The binder covered a largely helical face of a bacterial HTH arsR-type domain-containing protein. Leucines, phenylalanines and a methionine made much of this surface greasy, with serines and arginines along its edges and a cysteine-rich loop to one side.

The target sequence: MDSSHAVRALSALSQETRLAVFRLLVRAGSEGLAAGRIAEALGVALPTLSFHLKELAQAGLVTSRAQSRFVIYTADYDQMSALLGFLTENCCRGIAAADPATDACCEPVGACEGTPS

The starting binder, a three-helix miniprotein of 74 residues: SEEEKEFIIKEYKKKLEFIRKILRENNASEEIIKDILELLIEVAEVLIKYKGGPKKYEAMRKAFKIMYELAQQQ

Co-folded model of the target and the binder:
Amino acid sequence: MDSSHAVRALSALSQETRLAVFRLLVRAGSEGLAAGRIAEALGVALPTLSFHLKELAQAGLVTSRAQSRFVIYTADYDQMSALLGFLTENCCRGIAAADPATDACCEPVGACEGTPS
Amino acid sequence: SEEEKEFIIKEYKKKLEFIRKILRENNASEEIIKDILELLIEVAEVLIKYKGGPKKYEAMRKAFKIMYELAQQQ
Repeated sequence: MDSSHAVRALSALSQETRLAVFRLLVRAGSEGLAAGRIAEALGVALPTLSFHLKELAQAGLVTSRAQSRFVIYTADYDQMSALLGFLTENCCRGIAAADPATDACCEPVGACEGTPS
Repeated sequence: SEEEKEFIIKEYKKKLEFIRKILRENNASEEIIKDILELLIEVAEVLIKYKGGPKKYEAMRKAFKIMYELAQQQ
């Protein structure tokens, strides 16, 4: 993920309703939620919610699928992983430069377990 | 070492300032900024459970926790 993608993601989350929607979807996991359930949980009108879901999807944070007569929205875990990797790049002595399976230590104090000394 | 600690804290502050700059440019309040840092911690926790390879995501969770603490200090 490059900085322009990260900026778009952060921009999409910088609105109170979109932030609340995204947090709800993160907590809902891979099952996701239909728009009606999201609207009910947050007390938001469906047209307003539709606009915010579109903004989140355009930023790559949310995907959707058809299930019966409903559209189910989910947080995009691959995009979330990429965003977190970009935002912590160089914070943990090269996490972003390392293999995704590589162990990295982010402790400010040298208390990293499993790191050879 | 104290030098390694200072470098790591400096990097956390740089990333925190990047996040704040973007969010302020989008008119986010300081409260929303702190809520987003909390969200990033929560996302890391979900990824630990969901994706496997927990040391990578555990390191990210710790980084965002430190950024959250720094943001609390004003």

All structures and outcomes here were computed, with each verdict coming from a predicted interface score and none from an experiment. Each variant was compared with the parent, the best design up to that point.

The first variant, K5I with V46F, scored level with the parent. Binder position 5 stayed clear of the target. In helix 2, Phe46 kept the valine's contact with target Tyr77 and reached Gly29, so a ring fitted there without evident benefit.

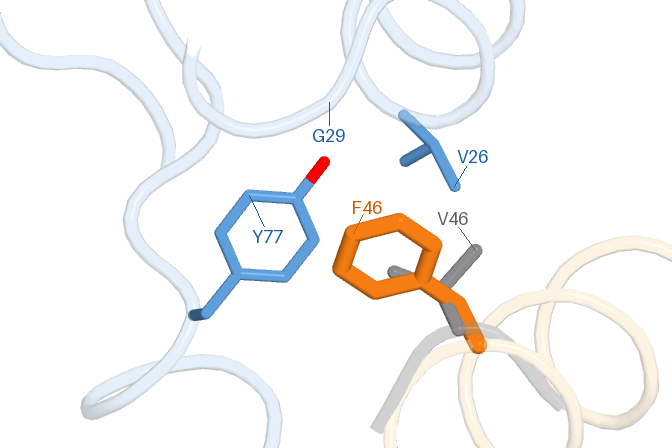
V46F beside target Val26, Gly29 and Tyr77, with the old side chain gray, the new one orange and target residues blue. Dashes in these pictures mark polar contacts in a single prediction; a bond that most other predictions lack is treated as absent in the text.

E11Q and K62N together left the score about the same. Binder residue 11, losing its charge, went from grazing target Asn90 to grazing Cys91. Position 62, previously free, only brushed target Ala111.

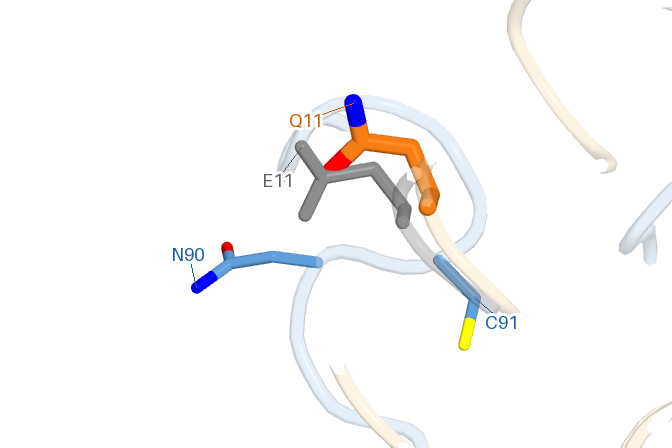
E11Q with target Asn90 and Cys91.

Y12W, K15E and L23M, all in helix 1, were disfavored by the calculation. Binder Trp12 kept target Cys91 and added Pro108. Glu15 stayed against target Leu87 but exchanged Cys91 for a hydrogen bond to Asn90, and Met23 left target Leu10 for Ser14. Giving up nonpolar contacts for polar neighbors may have cost something, though no single mutation could be blamed.

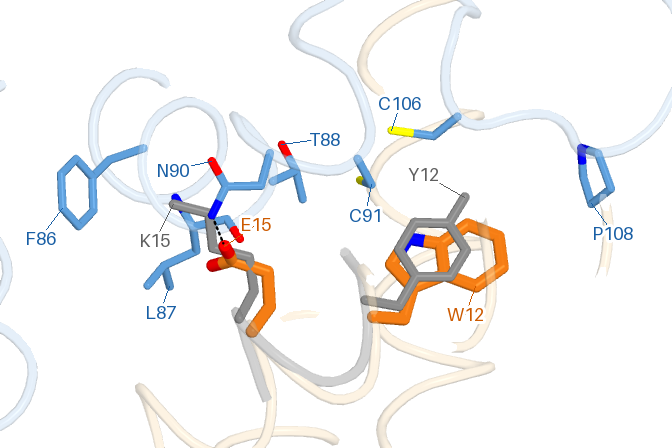
K15E and Y12W near target Leu87, Asn90, Cys91 and Pro108.

Pairing I32D with A59Q made little difference. Binder Asp32 lost the isoleucine's contact with target Ser14, while Gln59 found Cys105. The salt bridge from binder Glu38 to target Arg23 also disappeared, though binder Asp35 gained a backbone hydrogen bond with that arginine.

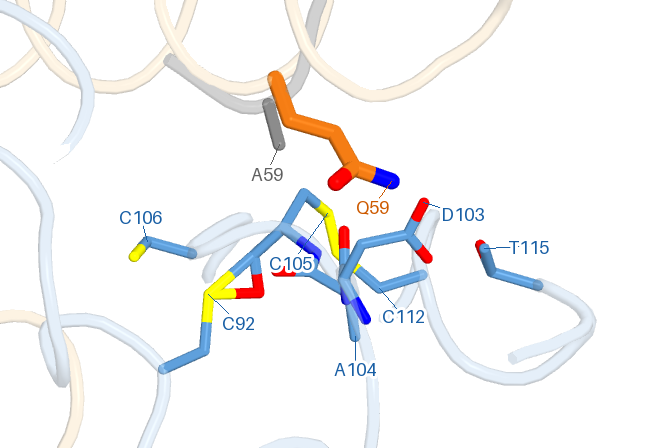
A59Q near target Cys92, Cys105 and Cys106.

K5R alone was neutral by the score. Neither long, positive side chain made lasting contact with the target from this spot early in helix 1.

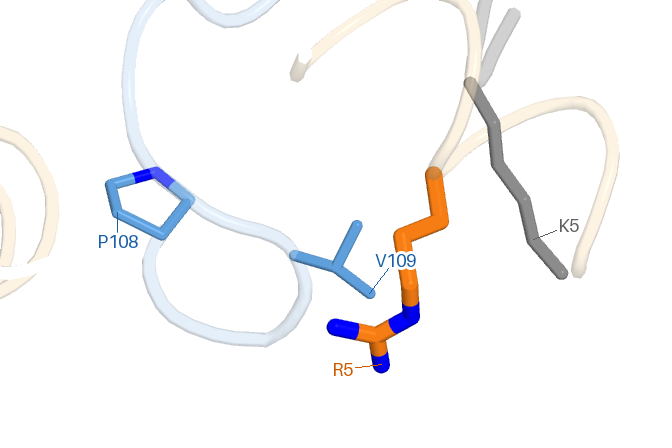
K5R with target Pro108 and Val109.

The calculation was also indifferent to K5V, K15T and I32V together. Both new valines only skimmed the target. Binder Thr15 lost target Cys91 but remained against Leu87 and hydrogen-bonded to its backbone. Binder Glu11 picked up Cys91, perhaps compensating.

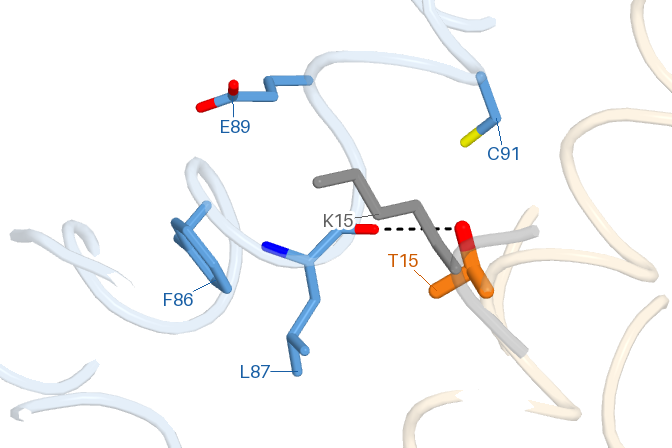
K15T beside target Phe86, Leu87 and Cys91.

I36V was favored by the calculation and became the parent. In helix 2, the isoleucine had touched target Leu13 and Leu19, whereas the valine, one carbon smaller, kept only Leu19. Elsewhere, binder Phe18 gained target Leu10, Ala28 gained Ser14, and Phe7 gained Arg93. The trim may have let the helices settle differently in this design, since the local contacts alone did not explain the improvement.

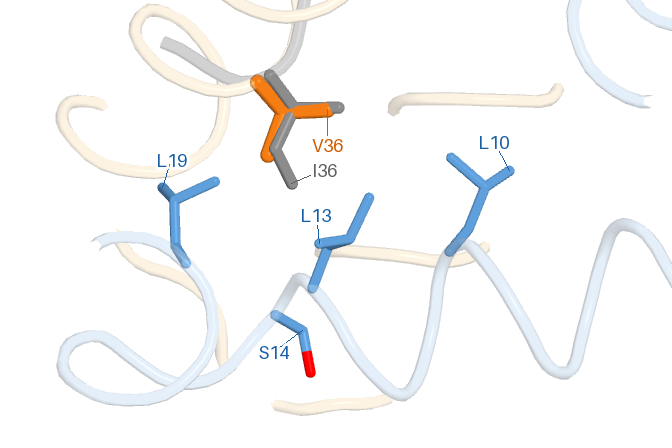
I36V among target Leu10, Leu13, Ser14 and Leu19.

I8S with V43M proved superior by the score, and both were carried forward. Binder Ile8 had only grazed target Cys91 and Glu107, while Ser8 hydrogen-bonded to the backbone of Gly94. In helix 2, Met43 retained the valine's contacts with target Val26, Met80 and Leu84 and extended to Phe22. A long, flexible, nonpolar side chain plausibly filled that greasy patch better, and a small hydroxyl suited exposed loop backbone, but their contributions were not separated.

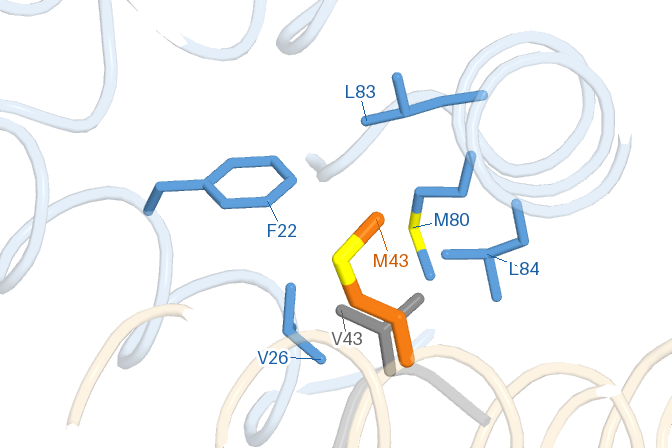
V43M among target Phe22, Val26, Met80 and Leu84.

K51R, E58R and A59Q gave no clear change. Binder Arg51 preserved the salt bridge to target Asp78 but lost Tyr77. In helix 3, position 58 stayed off the target with either charge, and position 59 moved from target Thr102 to Glu107.

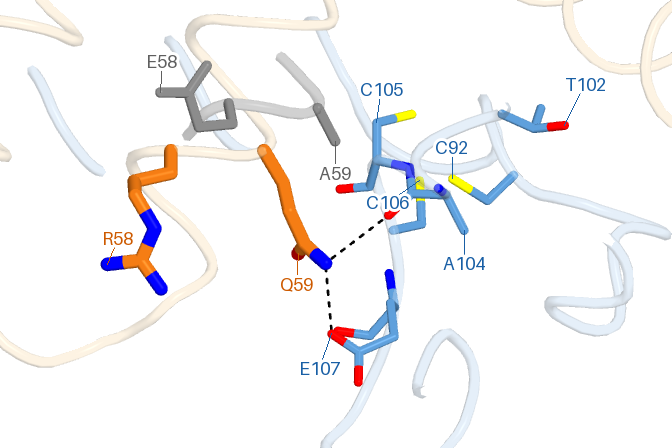
A59Q and E58R near target Thr102, Cys106 and Glu107.

The calculation strongly disfavored the combination of F7N, N26F and A44I. Binder Asn7 lost the ring's contact with target Arg93. Phe26, at the end of helix 1, still lay against target Ser11 but could not make the asparagine's hydrogen bond. Ile44 pressed on target Leu84, which alanine had hardly reached. The salt bridge from binder Asp35 to target Arg23 also went. Lost contacts or crowding could each have contributed.

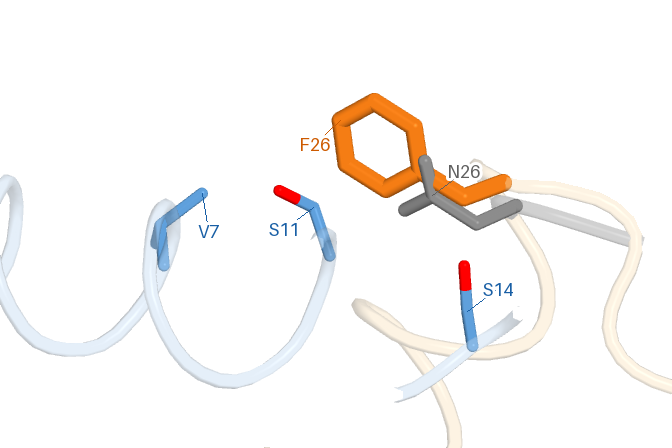
N26F beside target Val7, Ser11 and Ser14.

A variant carrying I22M, N26Y and K56I was inferior by the score. Binder Met22 kept target Val7 and Leu10, and Ile56 shifted from the lysine's partner, target Cys105, to Cys106 and Glu107. Tyr26 added target Val7 but gave up the hydrogen bond to Ser11, a loss shared with the previous variant and a reasonable suspect.

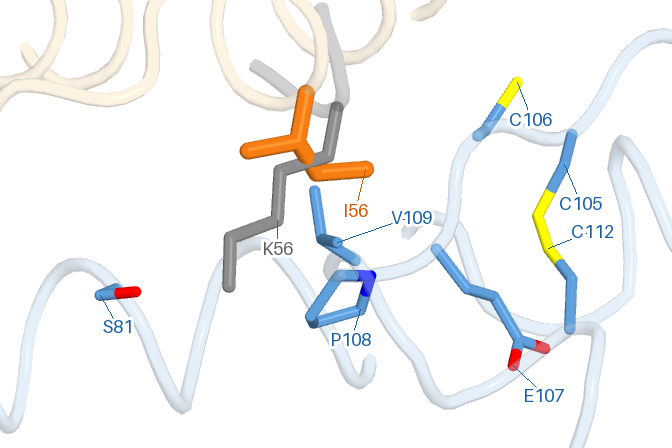
K56I near target Cys105, Cys106 and Glu107.

F7Y plus K51R scored about the same as the parent. Binder Tyr7 lay against target Arg93 as phenylalanine had, and Arg51 reproduced both the lysine's contact with target Tyr77 and its salt bridge to Asp78. Both mutations conserved the existing chemistry.

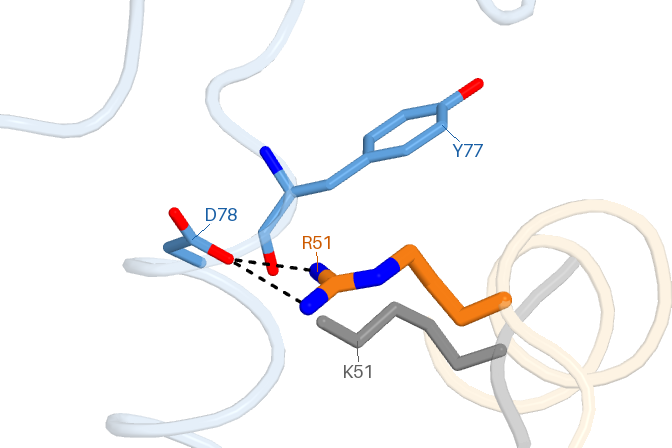
K51R with target Tyr77 and Asp78.

I22V was neither favored nor disfavored. The shorter binder side chain still reached target Val7 and Leu10, suggesting that this nonpolar corner allowed some latitude in size.

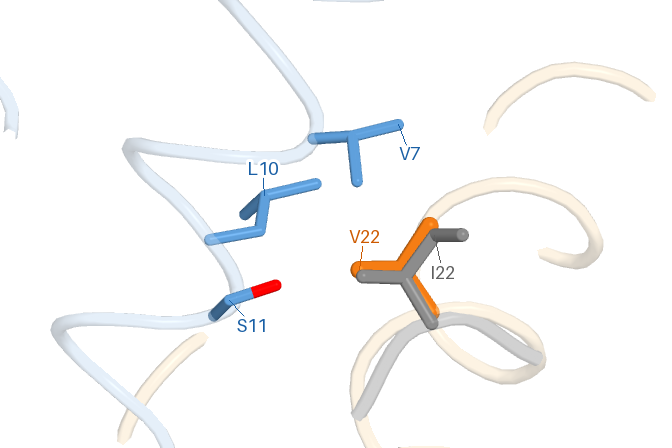
I22V beside target Val7, Leu10 and Ser11.

Nor did I32T move the score appreciably. Near the start of helix 2, the threonine kept target Ser14 and let go of Glu16. With such polar neighbors, the binder apparently had little need of a greasy residue here.

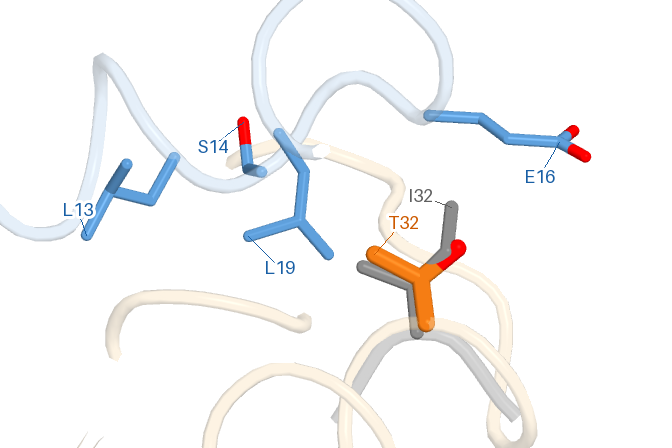
I32T near target Ser14, Glu16 and Leu19.

F7Y, Y12I and K51R together were favored by the calculation, and all three entered the parent. Binder Tyr7 moved from target Arg93 to Asn90, and Arg51 kept Tyr77 and Asp78. Ile12 stayed against target Cys91 but lost the tyrosine's hydrogen bond to that residue's backbone and its contact with Ile95. Because F7Y and K51R had been neutral on the same parent, Y12I appeared decisive, at least in their company. A compact side chain may have let the target loop sit better, as binder Ser8 gained Cys91 and Glu4 gained Arg93.

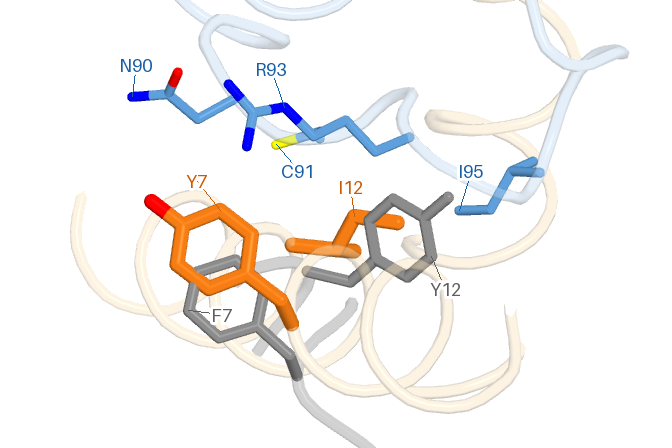
Y12I and F7Y beside target Asn90, Cys91, Arg93 and Ile95.

I12M, I32T and V36Y yielded a variant inferior by the score. Binder Met12 added target Ile95 to Cys91, and Thr32 came away from the target. Tyr36 left target Leu19 for Leu10, Leu13 and Ser14, hydrogen-bonding to the Leu10 backbone. Meanwhile, binder Ile19 and Leu23 both lost target Leu10. The large ring may have displaced these helix 1 residues, although it was not tested alone.

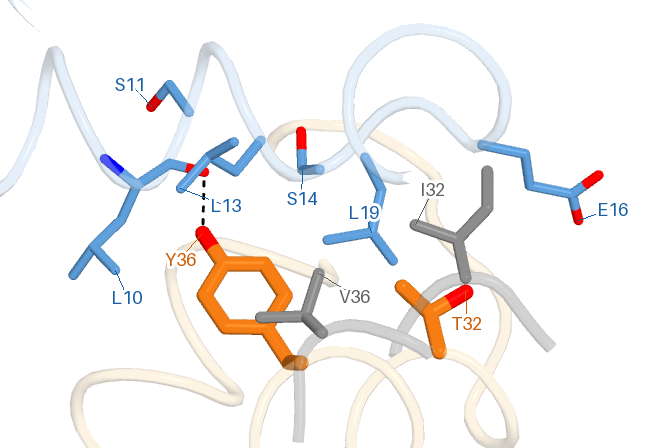
V36Y and I32T among target Leu10, Leu13, Ser14 and Leu19.

The reversal V36I tied with the parent, which kept its valine. Binder Ile36 regained target Leu13 alongside Leu19. Valine's earlier advantage therefore seemed to depend on the surrounding sequence.

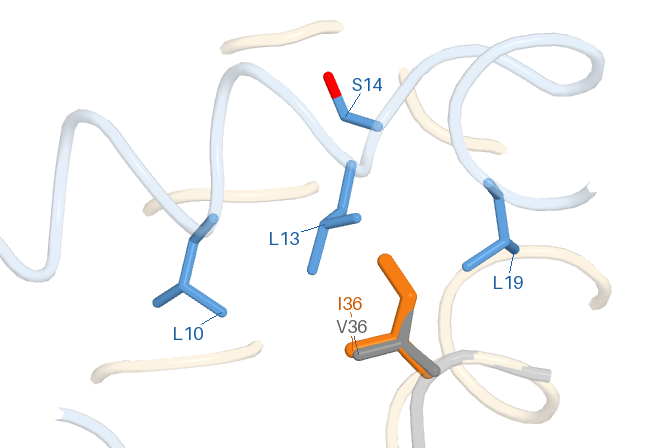
V36I with target Leu10, Leu13 and Leu19.

The calculation disfavored N26T, V46F and Y57I in combination. Binder Thr26 hydrogen-bonded to target Ser14 in place of Ser11, and Phe46 traded target Met80 for Gly29 while keeping Val26 and Tyr77. In helix 3, Ile57 lost the tyrosine's hydrogen bond to target Ser81 and left the interface. V46F had been tolerated in an earlier design, which cast more suspicion on the two lost serine bonds.

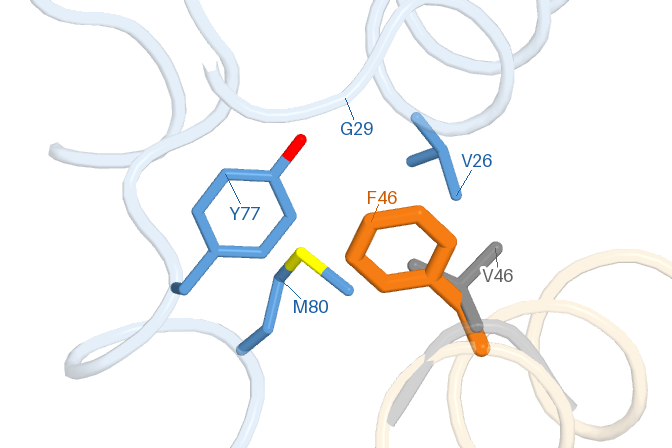
V46F near target Val26, Gly29, Tyr77 and Met80.

I22M, N26L and L47I were likewise inferior by the score. Binder Met22 kept target Val7 and Leu10, and Ile47 kept Tyr77, Met80 and Ser81. Leu26, similar in size to asparagine but nonpolar, lost the hydrogen bond to target Ser11 and the contact with Ser14. Binder Phe18 and Ile19 also lost target Leu10. Position 26 was again a suspect, though I22M had now appeared twice in disfavored variants.

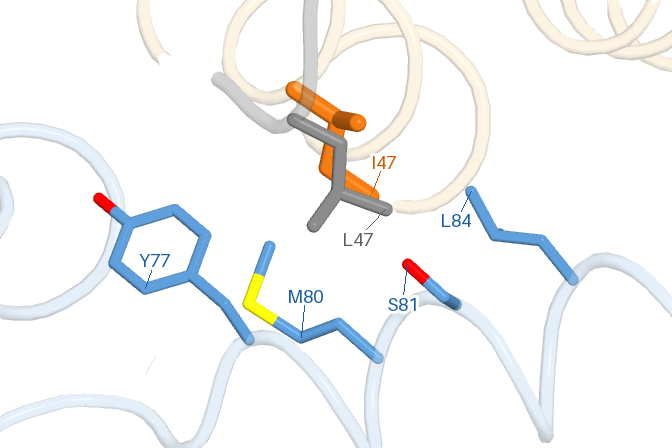
L47I beside target Tyr77, Met80, Ser81 and Leu84.

The best design overall carried F7Y, I8S, Y12I, I36V, V43M and K51R. It was far superior to the start by the score, and its interface was predicted with confidence.

Its sequence: SEEEKEYSIKEIKKKLEFIRKILRENNASEEIIKDVLELLIEMAEVLIKYRGGPKKYEAMRKAFKIMYELAQQQ

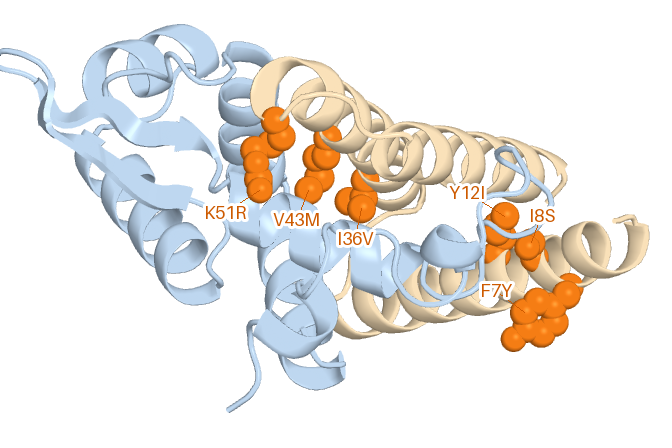
The whole final complex, with the target pale blue, the binder pale orange and side chains that differ from the start as orange spheres.

Against this target, the predictions favored a broad nonpolar core. Binder Phe18, Ile19, Ile22 and Leu23 gathered around target Leu10, while Leu39, Leu40, Met43, Val46, Leu47, Met60 and Phe64 covered the surface formed by target Phe22, Val26, Tyr77, Met80, Leu84 and Leu87. Many of these were never varied, so their roles rested on modelled contacts. The preferred choices were a compact aliphatic residue at binder position 36, isoleucine at 12 against target Cys91 and, as a pair, methionine at 43 with serine at 8.

Around that core, the favored designs kept matched polar partners: binder Asn26 with target Ser11, Tyr57 with Ser81, lysine or arginine at 51 with Asp78, and acids at 35, 38 and 42 facing Arg23, with Glu42 also reaching Arg27. Binder positions 5, 32 and 59 were permissive. The predictions argued against replacing Asn26, since every variant that did so lost the Ser11 hydrogen bond and scored worse, albeit always with other mutations present. They also suggested avoiding large rings at binder positions 12 and 36, and changes that pulled helix 1 off target Leu10.